A glutamate on a surface loop is the most distinctive residue of this site, where several side chains of the starting nanobody meet. The target is a type III secretion system SseB-like protein from Micrococcales, or possibly one domain of it. All structures and binding outcomes here are computer predictions, and none has been measured.

Target sequence: MEGTEIAADDAAFRSDSLASALEAQDTVAVALALRNDGVIVPLLDVEGPVQVRVFRRGDADKYMLLLFSSAATYVTMVPEESDHRVLKYDAATLLEFLQQNVGVLEAVWFDVAGPHAMQAAPEDVIAALELPRAE

Starting nanobody: QVQLVESGGGLVQPGGSLRLSCAASGFTIGNFYNYWVRQAPGKGPEWLSHMSPKTGDTKYTDSVKGRFTISRDNAKNTLYLQMNSLKPDDTAVYYCVAINIDYDSYIYWGQGTQVTVSS

This is the structural model for those sequences.
């Protein structure tokens, strides 16, 4: 029985609310999806502790964080890879990661290879995640 | 030194055609995932087409399928986008993008070339 290992269509590896918010290109809806659901984070294909895959733009000294509404939208970016390792981050985990790394991040992208890409400043995502729940 | 340089943009009437080129230097473009991406003023980026490194397989978003064709000339280290049946909605800056996701993950972007479709 291998049902718990990896499934691209598993709810653990997608956020339908984030996908819908991105389709609408509605930044408030994106913020709500991140706060109330989560986001798919690509991982390095290495042995040892789980590590988030970040991307460098050419010779830039800062990185881009690529986040996905599903494992499928990550697969669409790099379809010929044999392994597409991901995790789903909830709001608290994403916030902690961003706060610890904001000094080395220049951009956050959601679903960069489509279908409905959106770019955000890391500081804006942090601010959205820090808003009180009674907003 | 790594560089992607797009060219071939310009002003064209609706229904017209353009061919964009993306010349790569400092790396072999055929070893990377290759993409064409466009961004219209005030809108998010739209990933139009890609070409995979190993198989050369292509994929297109619905808005351009049947009208645009991605191709690559490995001998010239150049990616192309043939754009036919252009519409005003195709007005945007067009970027060539190359992605490597091996041990080190890299994204290379060109500076873009403007395409304006207007009567």
């Amino acid at each position: 029985m291998e049902g718990t290992e990896i499934a691209a269509d598993d709810a653990a590896f997608r956020s339908d609310s984030l996908a819908s918010a991105l389709e609408a290109q509605d930044t408030v809806a994106v913020a709500l999806a991140l706060r109330n659901d989560g986001v798919i984070v690509p991982l390095l294909d290495v042995e040892g502790p789980v590590q988030v895959r970040v991307f460098r733009r050419g010779d830039a000294d800062k990185y881009m964080l690529l986040l996905f509404s599903s494992a499928a939208t990550y697969v669409t970016m790099v379809p010929e890879e044999s392994d597409h390792r991901v995790l789903k981050y909830d709001a608290a985990t994403l916030l902690e990661f961003l706060q610890q790394n904001v000094g080395v991040l220049e951009a956050v992208w959601f679903d960069v290879a489509g279908p409905h890409a959106m770019q955000a400043a890391p500081e804006d995502v942090i601010a959205a995640l820090e808003l009180p729940r009674a907003e | 030194q790594v560089q992607l340089v797009e060219s071939g943009g310009g002003l064209v009437q609706p229904g017209g055609s353009l061919r964009l080129s993306c010349a790569a230097s400092g790396f072999t473009i055929g070893n990377f995932y290759n993409y064409w991406v466009r961004q219209a003023p005030g809108k998010g980026p739209e990933w139009l087409s890609h070409m995979s490194p190993k198989t050369g397989d292509t994929k297109y978003t619905d808005s351009v399928k049947g009208r645009f064709t991605i191709s690559r000339d490995n001998a010239k280290n150049t990616l192309y986008l043939q754009m036919n049946s252009l519409k005003p909605d195709d007005t945007a800056v067009y970027y060539c993008v190359a992605i490597n996701i091996d041990y080190d993950s890299y994204i290379y972007w060109g500076q873009g070339t403007q395409v304006t479709v207007s009567s």

Numbering runs sequentially along each chain, not by an antibody scheme, and every edit is to the binder. The glutamate is target Glu80, in a loop spanning Val78 to Glu81 that faces the binder's CDR1 and CDR2. CDR3 pairs its backbone with the target strand carrying Phe55 and Arg56, while framework residues cover target Trp109, Val112, Ala113 and Ala117. The starting nanobody is the first running best.

## Design 1: two CDR3 positions

As for Ile101Ser with Ser105Tyr, the binder is predicted to end up binding far worse. Ile101 rests against target Arg53, Phe55, Val78 and Glu81, and Ser105 hydrogen-bonds to target Arg53 and the backbone of Arg56. The variant cannot be placed reliably. Serine may leave a nonpolar gap, or tyrosine may crowd the paired strands.

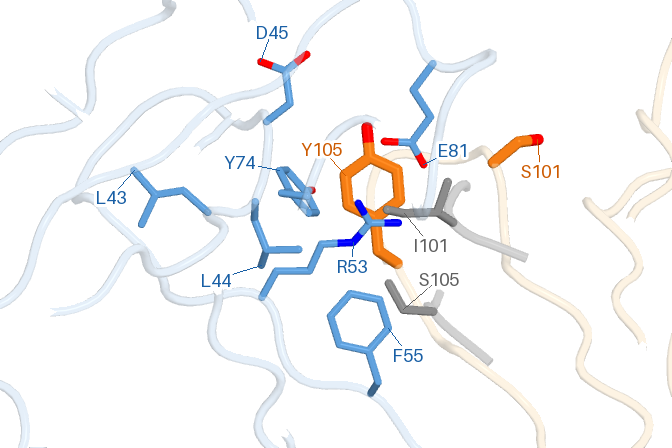
Ile101Ser and Ser105Tyr near target Arg53, Phe55, Tyr74 and Glu81, with old side chains gray, new ones orange and target residues blue. Throughout, dashed lines are the polar contacts of just the one model drawn; the description keeps to bonds found in a majority of the models.

## Design 2: position 50

When His50Thr is introduced, the modelled complex is much tighter, and this becomes the running best. In CDR2, His50 only grazes target Thr76 and Pro79, and threonine makes no lasting target contact. Binder Ser105 now also leans on target Arg53. The contacts hardly explain so large a gain, though removing the ring may let neighboring residues settle.

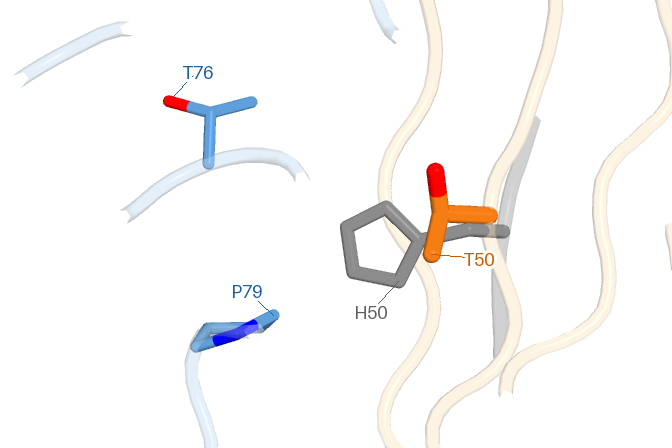
His50Thr beside target Thr76 and Pro79.

## Design 3: positions 33, 105 and 106

Consider Tyr33Asp, Ser105Val and Tyr106Gln, which together greatly worsen predicted binding. Tyr33, in CDR1, lies along the target loop from Val78 to Glu81 and hydrogen-bonds to both glutamates. Aspartate would replace that broad ring with a repelling charge. Valine also lacks the hydroxyl that Ser105 offers target Arg53, and glutamine removes the ring lying on target Arg56. No dependable binding mode emerges, and the causes cannot be separated.

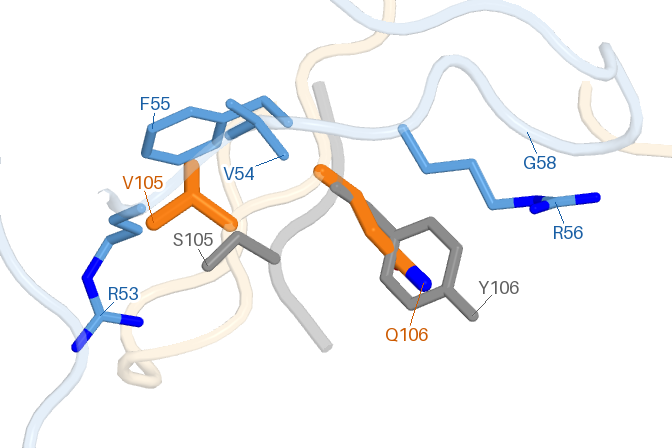
Ser105Val and Tyr106Gln, laid onto the earlier design's pose, near target Arg53, Phe55 and Arg56.

## Design 4: lysine at 52

The predicted outcome of Ser52Lys for engagement of the target is a large loss. Ser52, in CDR2, sits against target Glu80, so a positive charge might seem complementary. Yet the lysine variant finds no convincing placement, which suggests that space here matters more than charge.

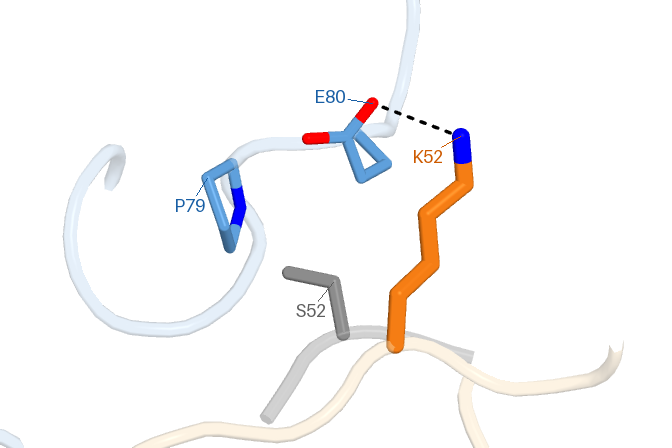
Ser52Lys next to target Pro79 and Glu80.

## Design 5: positions 35 and 55

For Tyr35Trp with Thr55Ser, the predicted call is sharply reduced binding. Tyr35 hydrogen-bonds to the backbone of target Met77 and touches Met77 and Ala113, while Thr55 both touches and hydrogen-bonds to target Glu80. The new complex is too uncertain to read. Tryptophan is bulkier and lacks the hydroxyl, and serine gives up a methyl group, so either could contribute.

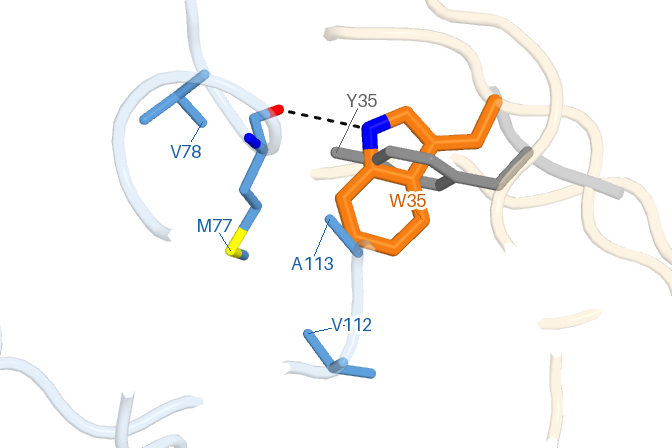
Tyr35Trp among target Met77, Val78, Val112 and Ala113.

## Design 6: aspartate at 52

Ser52Asp is a heavy loss for predicted binding and leaves the binder without a reliable position. Aspartate would set a carboxylate against target Glu80, so repulsion is plausible. Since lysine also does badly, the simpler inference is that this position needs a small, uncharged side chain.

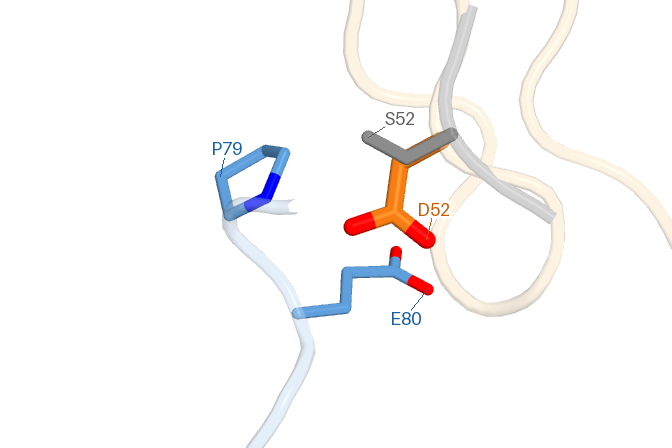
Ser52Asp, laid onto the earlier design's pose, beside target Pro79 and Glu80.

## Design 7: positions 55, 101 and 106

With Thr55Ser, Ile101Ala and Tyr106Leu, the binder is expected to end up binding far worse. Each edit trims a side chain touching the target: Thr55 at Glu80, Ile101 among Arg53, Tyr74, Val78 and Glu81, and Tyr106 at Arg56. Lost surface contact is a reasonable guess, but no trustworthy complex is available to show which edit matters.

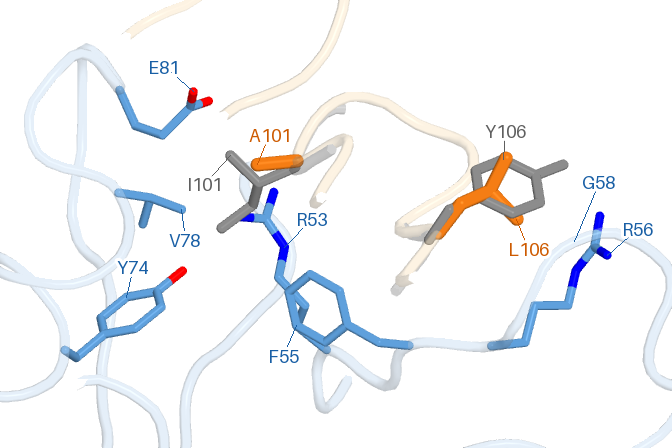
Ile101Ala and Tyr106Leu near target Arg53, Phe55, Arg56 and Val78.

## Design 8: valine at 55

When Thr55Val is introduced, the predicted complex is much weaker and its geometry uncertain. Valine keeps the shape of threonine but replaces the hydroxyl that hydrogen-bonds to target Glu80 with a methyl group. A wholly nonpolar side chain probably sits poorly against that carboxylate.

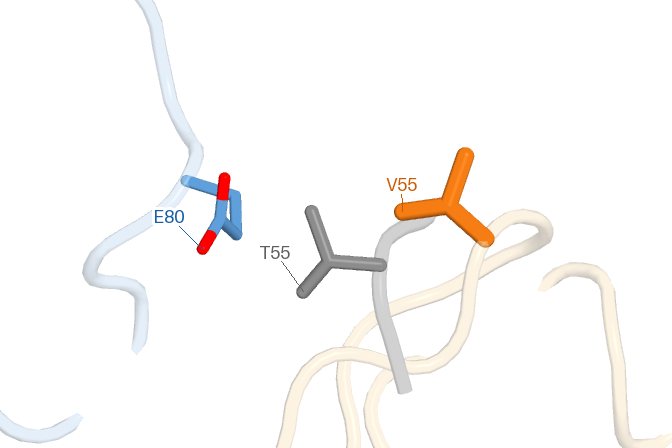
Thr55Val beside target Glu80.

## Design 9: positions 33 and 52

Consider Tyr33Asn with Ser52Leu, a pair that severely worsens computed binding. Asparagine can form hydrogen bonds but is probably too short to span the target's Val78 to Glu81 loop as tyrosine does. Leucine adds bulk where serine meets target Glu80. With no credible placement, either edit remains suspect.

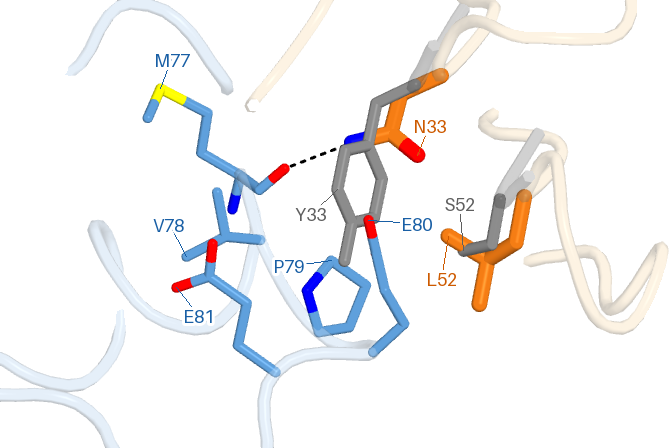
Tyr33Asn and Ser52Leu along the target segment from Met77 to Glu81.

## Design 10: positions 56 and 106

The computed outcome of Gly56Leu with Tyr106Phe is a large loss. In CDR2, leucine only brushes target Glu80, as glycine does, and phenylalanine still rests on target Arg56. Framework Pro45 loses touch with target Ala117. These small differences do not explain the result, although the CDR2 turn may depend on glycine's backbone freedom.

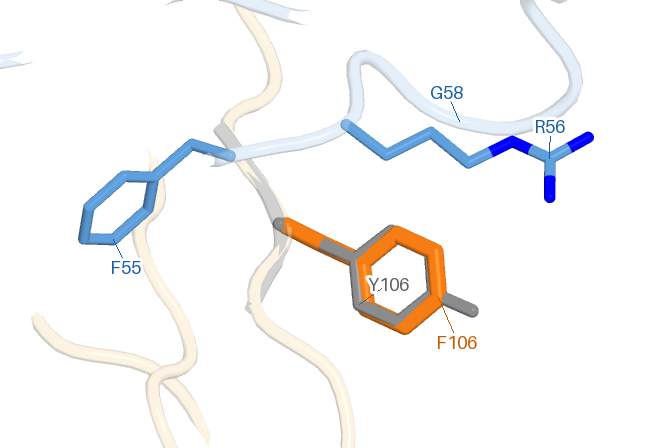
Tyr106Phe near target Phe55, Arg56 and Gly58.

## Design 11: three aromatic positions

For Tyr33Phe, Tyr35Phe and Tyr106His, the prediction is greatly reduced binding, with no well-defined complex. The phenylalanines keep their rings but lose the hydroxyls that can bond to the target's Glu80 and Glu81 region and Met77 backbone. This hints that both tyrosines do polar work, though histidine also changes the ring facing target Arg56.

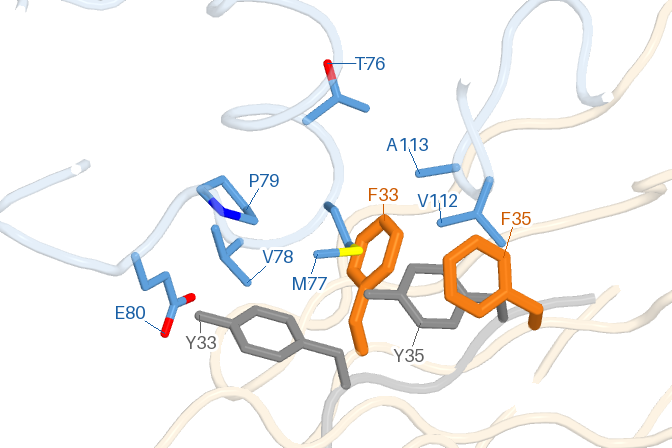
Tyr33Phe and Tyr35Phe near target Met77, Pro79, Glu80 and Ala113.

## Design 12: positions 52 and 103

Ser52Glu with Tyr103Arg is a major loss for modelled binding, and the binder's position becomes doubtful. Glutamate brings both length and like charge to target Glu80, consistent with the earlier results at 52. Arginine replaces a CDR3 ring lying against nonpolar target Val46, but its own effect is unknown.

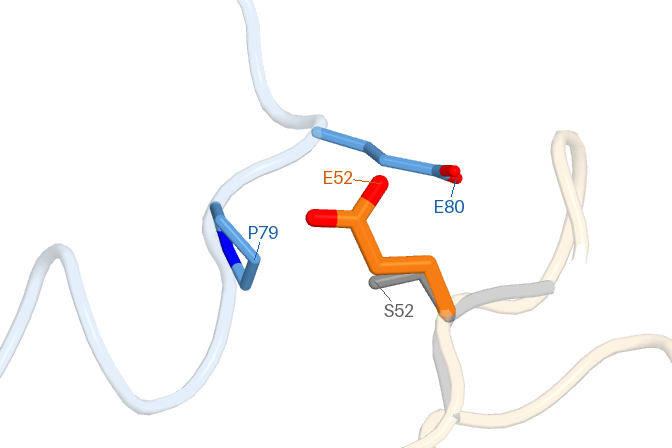
Ser52Glu, laid onto the earlier design's pose, near target Pro79 and Glu80.

## Design 13: positions 55 and 106

As for Thr55Glu with Tyr106Arg, the binder is predicted to end up binding better, and both edits enter the running best. Arg106 still lies along target Arg56, despite their shared charge, and adds a salt bridge to target Asp59 and a hydrogen bond to the backbone of Gly58. Binder Ile107 also gains a backbone bond to target Gly58.

Glu55, by contrast, trades threonine's hydrogen bonds to target Glu80 for a like-charge approach, and binder Lys54 loses its backbone bond to that residue. The contacts point to arginine as the source of the gain, though neither edit is tested alone. They also show that the hydroxyl at 55 is not indispensable in this background.

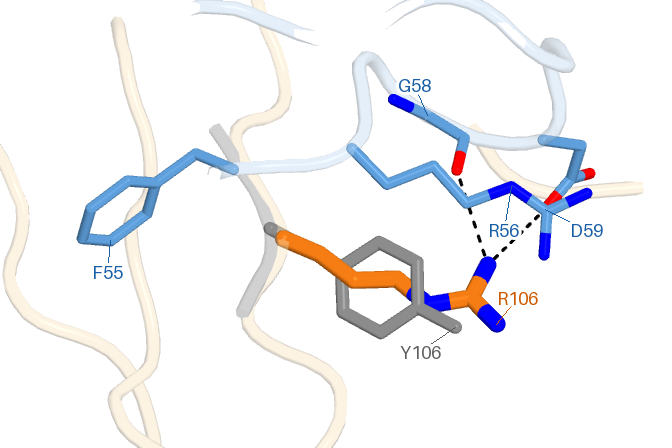
Tyr106Arg near target Phe55, Arg56, Gly58 and Asp59.

## Design 14: valine at 101

When Ile101Val is introduced, the modelled complex is weaker, so the running best stands. Valine touches the same target residues as isoleucine: Arg53, Phe55, Val78 and Glu81. The contacts offer no explanation, but a side chain one carbon smaller may fill the space less snugly.

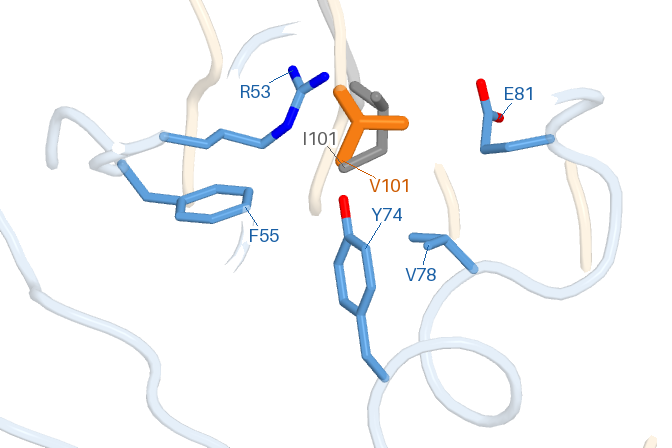
Ile101Val among target Arg53, Phe55, Tyr74, Val78 and Glu81.

## Design 15: positions 55, 101 and 102

Consider Glu55Thr, Ile101Val and Asp102Gly, which together improve predicted binding and are all carried forward. Restored Thr55 hydrogen-bonds to target Glu80 again, as does the backbone of binder Lys54, and binder Asp57 no longer brings its charge close. Val101 keeps isoleucine's partners, and Gly102 keeps the backbone bond to target Arg53. Framework Trp47 gains contact with target Ala117, while binder Ile99 leaves target Met77.

Since valine alone is unfavorable, the gain probably comes from the repaired Glu80 contacts, the glycine, or the way the edits combine.

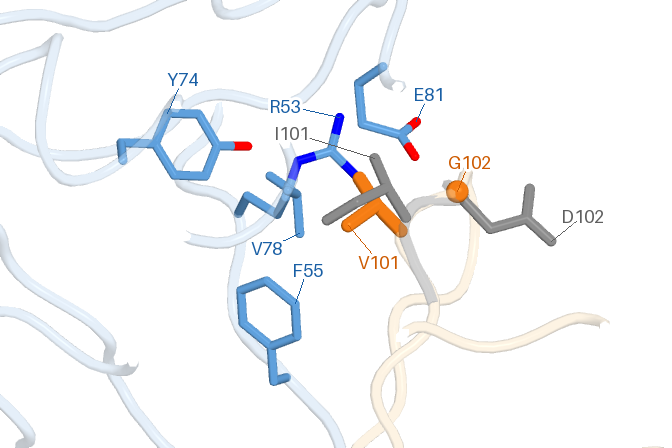
Ile101Val and Asp102Gly near target Arg53, Phe55, Val78 and Glu81.

## Design 16: aromatics at 33 and 52

The predicted outcome of Tyr33Trp with Ser52Tyr is a steep loss, without a reliable bound arrangement. Both edits enlarge residues that already touch target Glu80, and tryptophan drops the hydroxyl of Tyr33. Crowding is plausible and fits the other substitutions at 52.

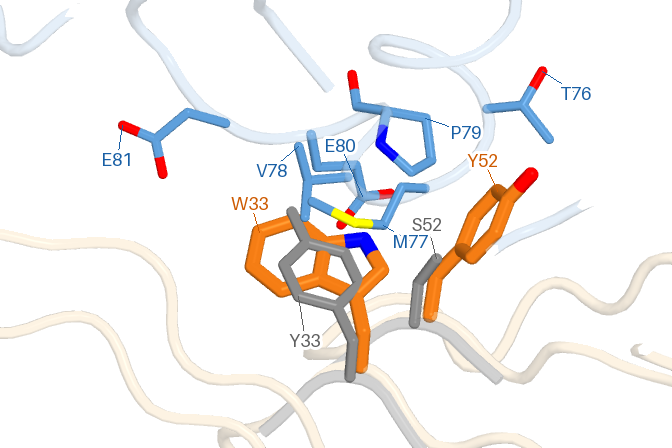
Tyr33Trp and Ser52Tyr beside the target segment from Thr76 to Glu81.

## Design 17: position 108

For Tyr108Gln, the predicted call is essentially unchanged binding, and the edit is not kept. At the end of CDR3, tyrosine rests on target Gly58, whereas glutamine hydrogen-bonds to its backbone. Binder Tyr35, Trp47 and Val101 lose contact with target Met77, Ala117 and Phe55, respectively. The new bond may offset these losses.

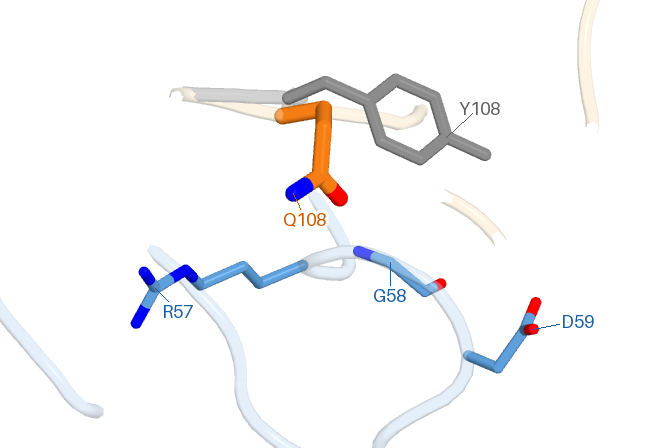
Tyr108Gln near target Arg57, Gly58 and Asp59.

## What the predictions favor

The overall best is design 15, which differs from the start by His50Thr, Ile101Val, Asp102Gly and Tyr106Arg. It is predicted to bind far better than the starting nanobody, with a confidently modelled interface.

Final nanobody: QVQLVESGGGLVQPGGSLRLSCAASGFTIGNFYNYWVRQAPGKGPEWLSTMSPKTGDTKYTDSVKGRFTISRDNAKNTLYLQMNSLKPDDTAVYYCVAINVGYDSRIYWGQGTQVTVSS

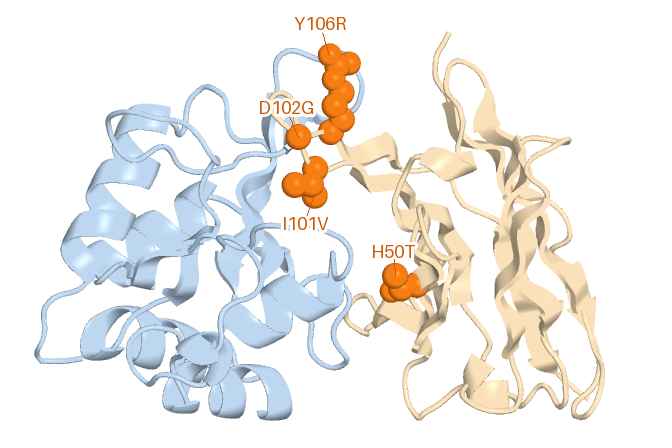
The final complex, with the target pale blue, the binder pale orange and side chains that differ from the start as orange spheres.

Around target Glu80, the predictions favor a close, polar fit: tyrosine at binder position 33, serine at 52 and threonine at 55. Tyr35 anchors the neighboring target Met77 backbone, although neither tyrosine is edited alone. At binder position 50, threonine is strongly preferred to histidine.

Along the target strand, they favor backbone pairing through binder Ser105 and Ile107, a branched nonpolar residue at 101, and arginine at 106 to reach target Asp59. Isoleucine outperforms valine at 101 in the only direct comparison. Binder position 102 accepts glycine and 108 accepts glutamine, while framework Pro45 and Trp47, never edited, cover the nonpolar patch around target Trp109.

The clearest things to avoid are larger or charged side chains at binder position 52 and valine at 55. On weaker evidence from combined edits, the predictions also discourage replacing Tyr33, Tyr35, Gly56 or Ser105, or shrinking position 101 to alanine or serine.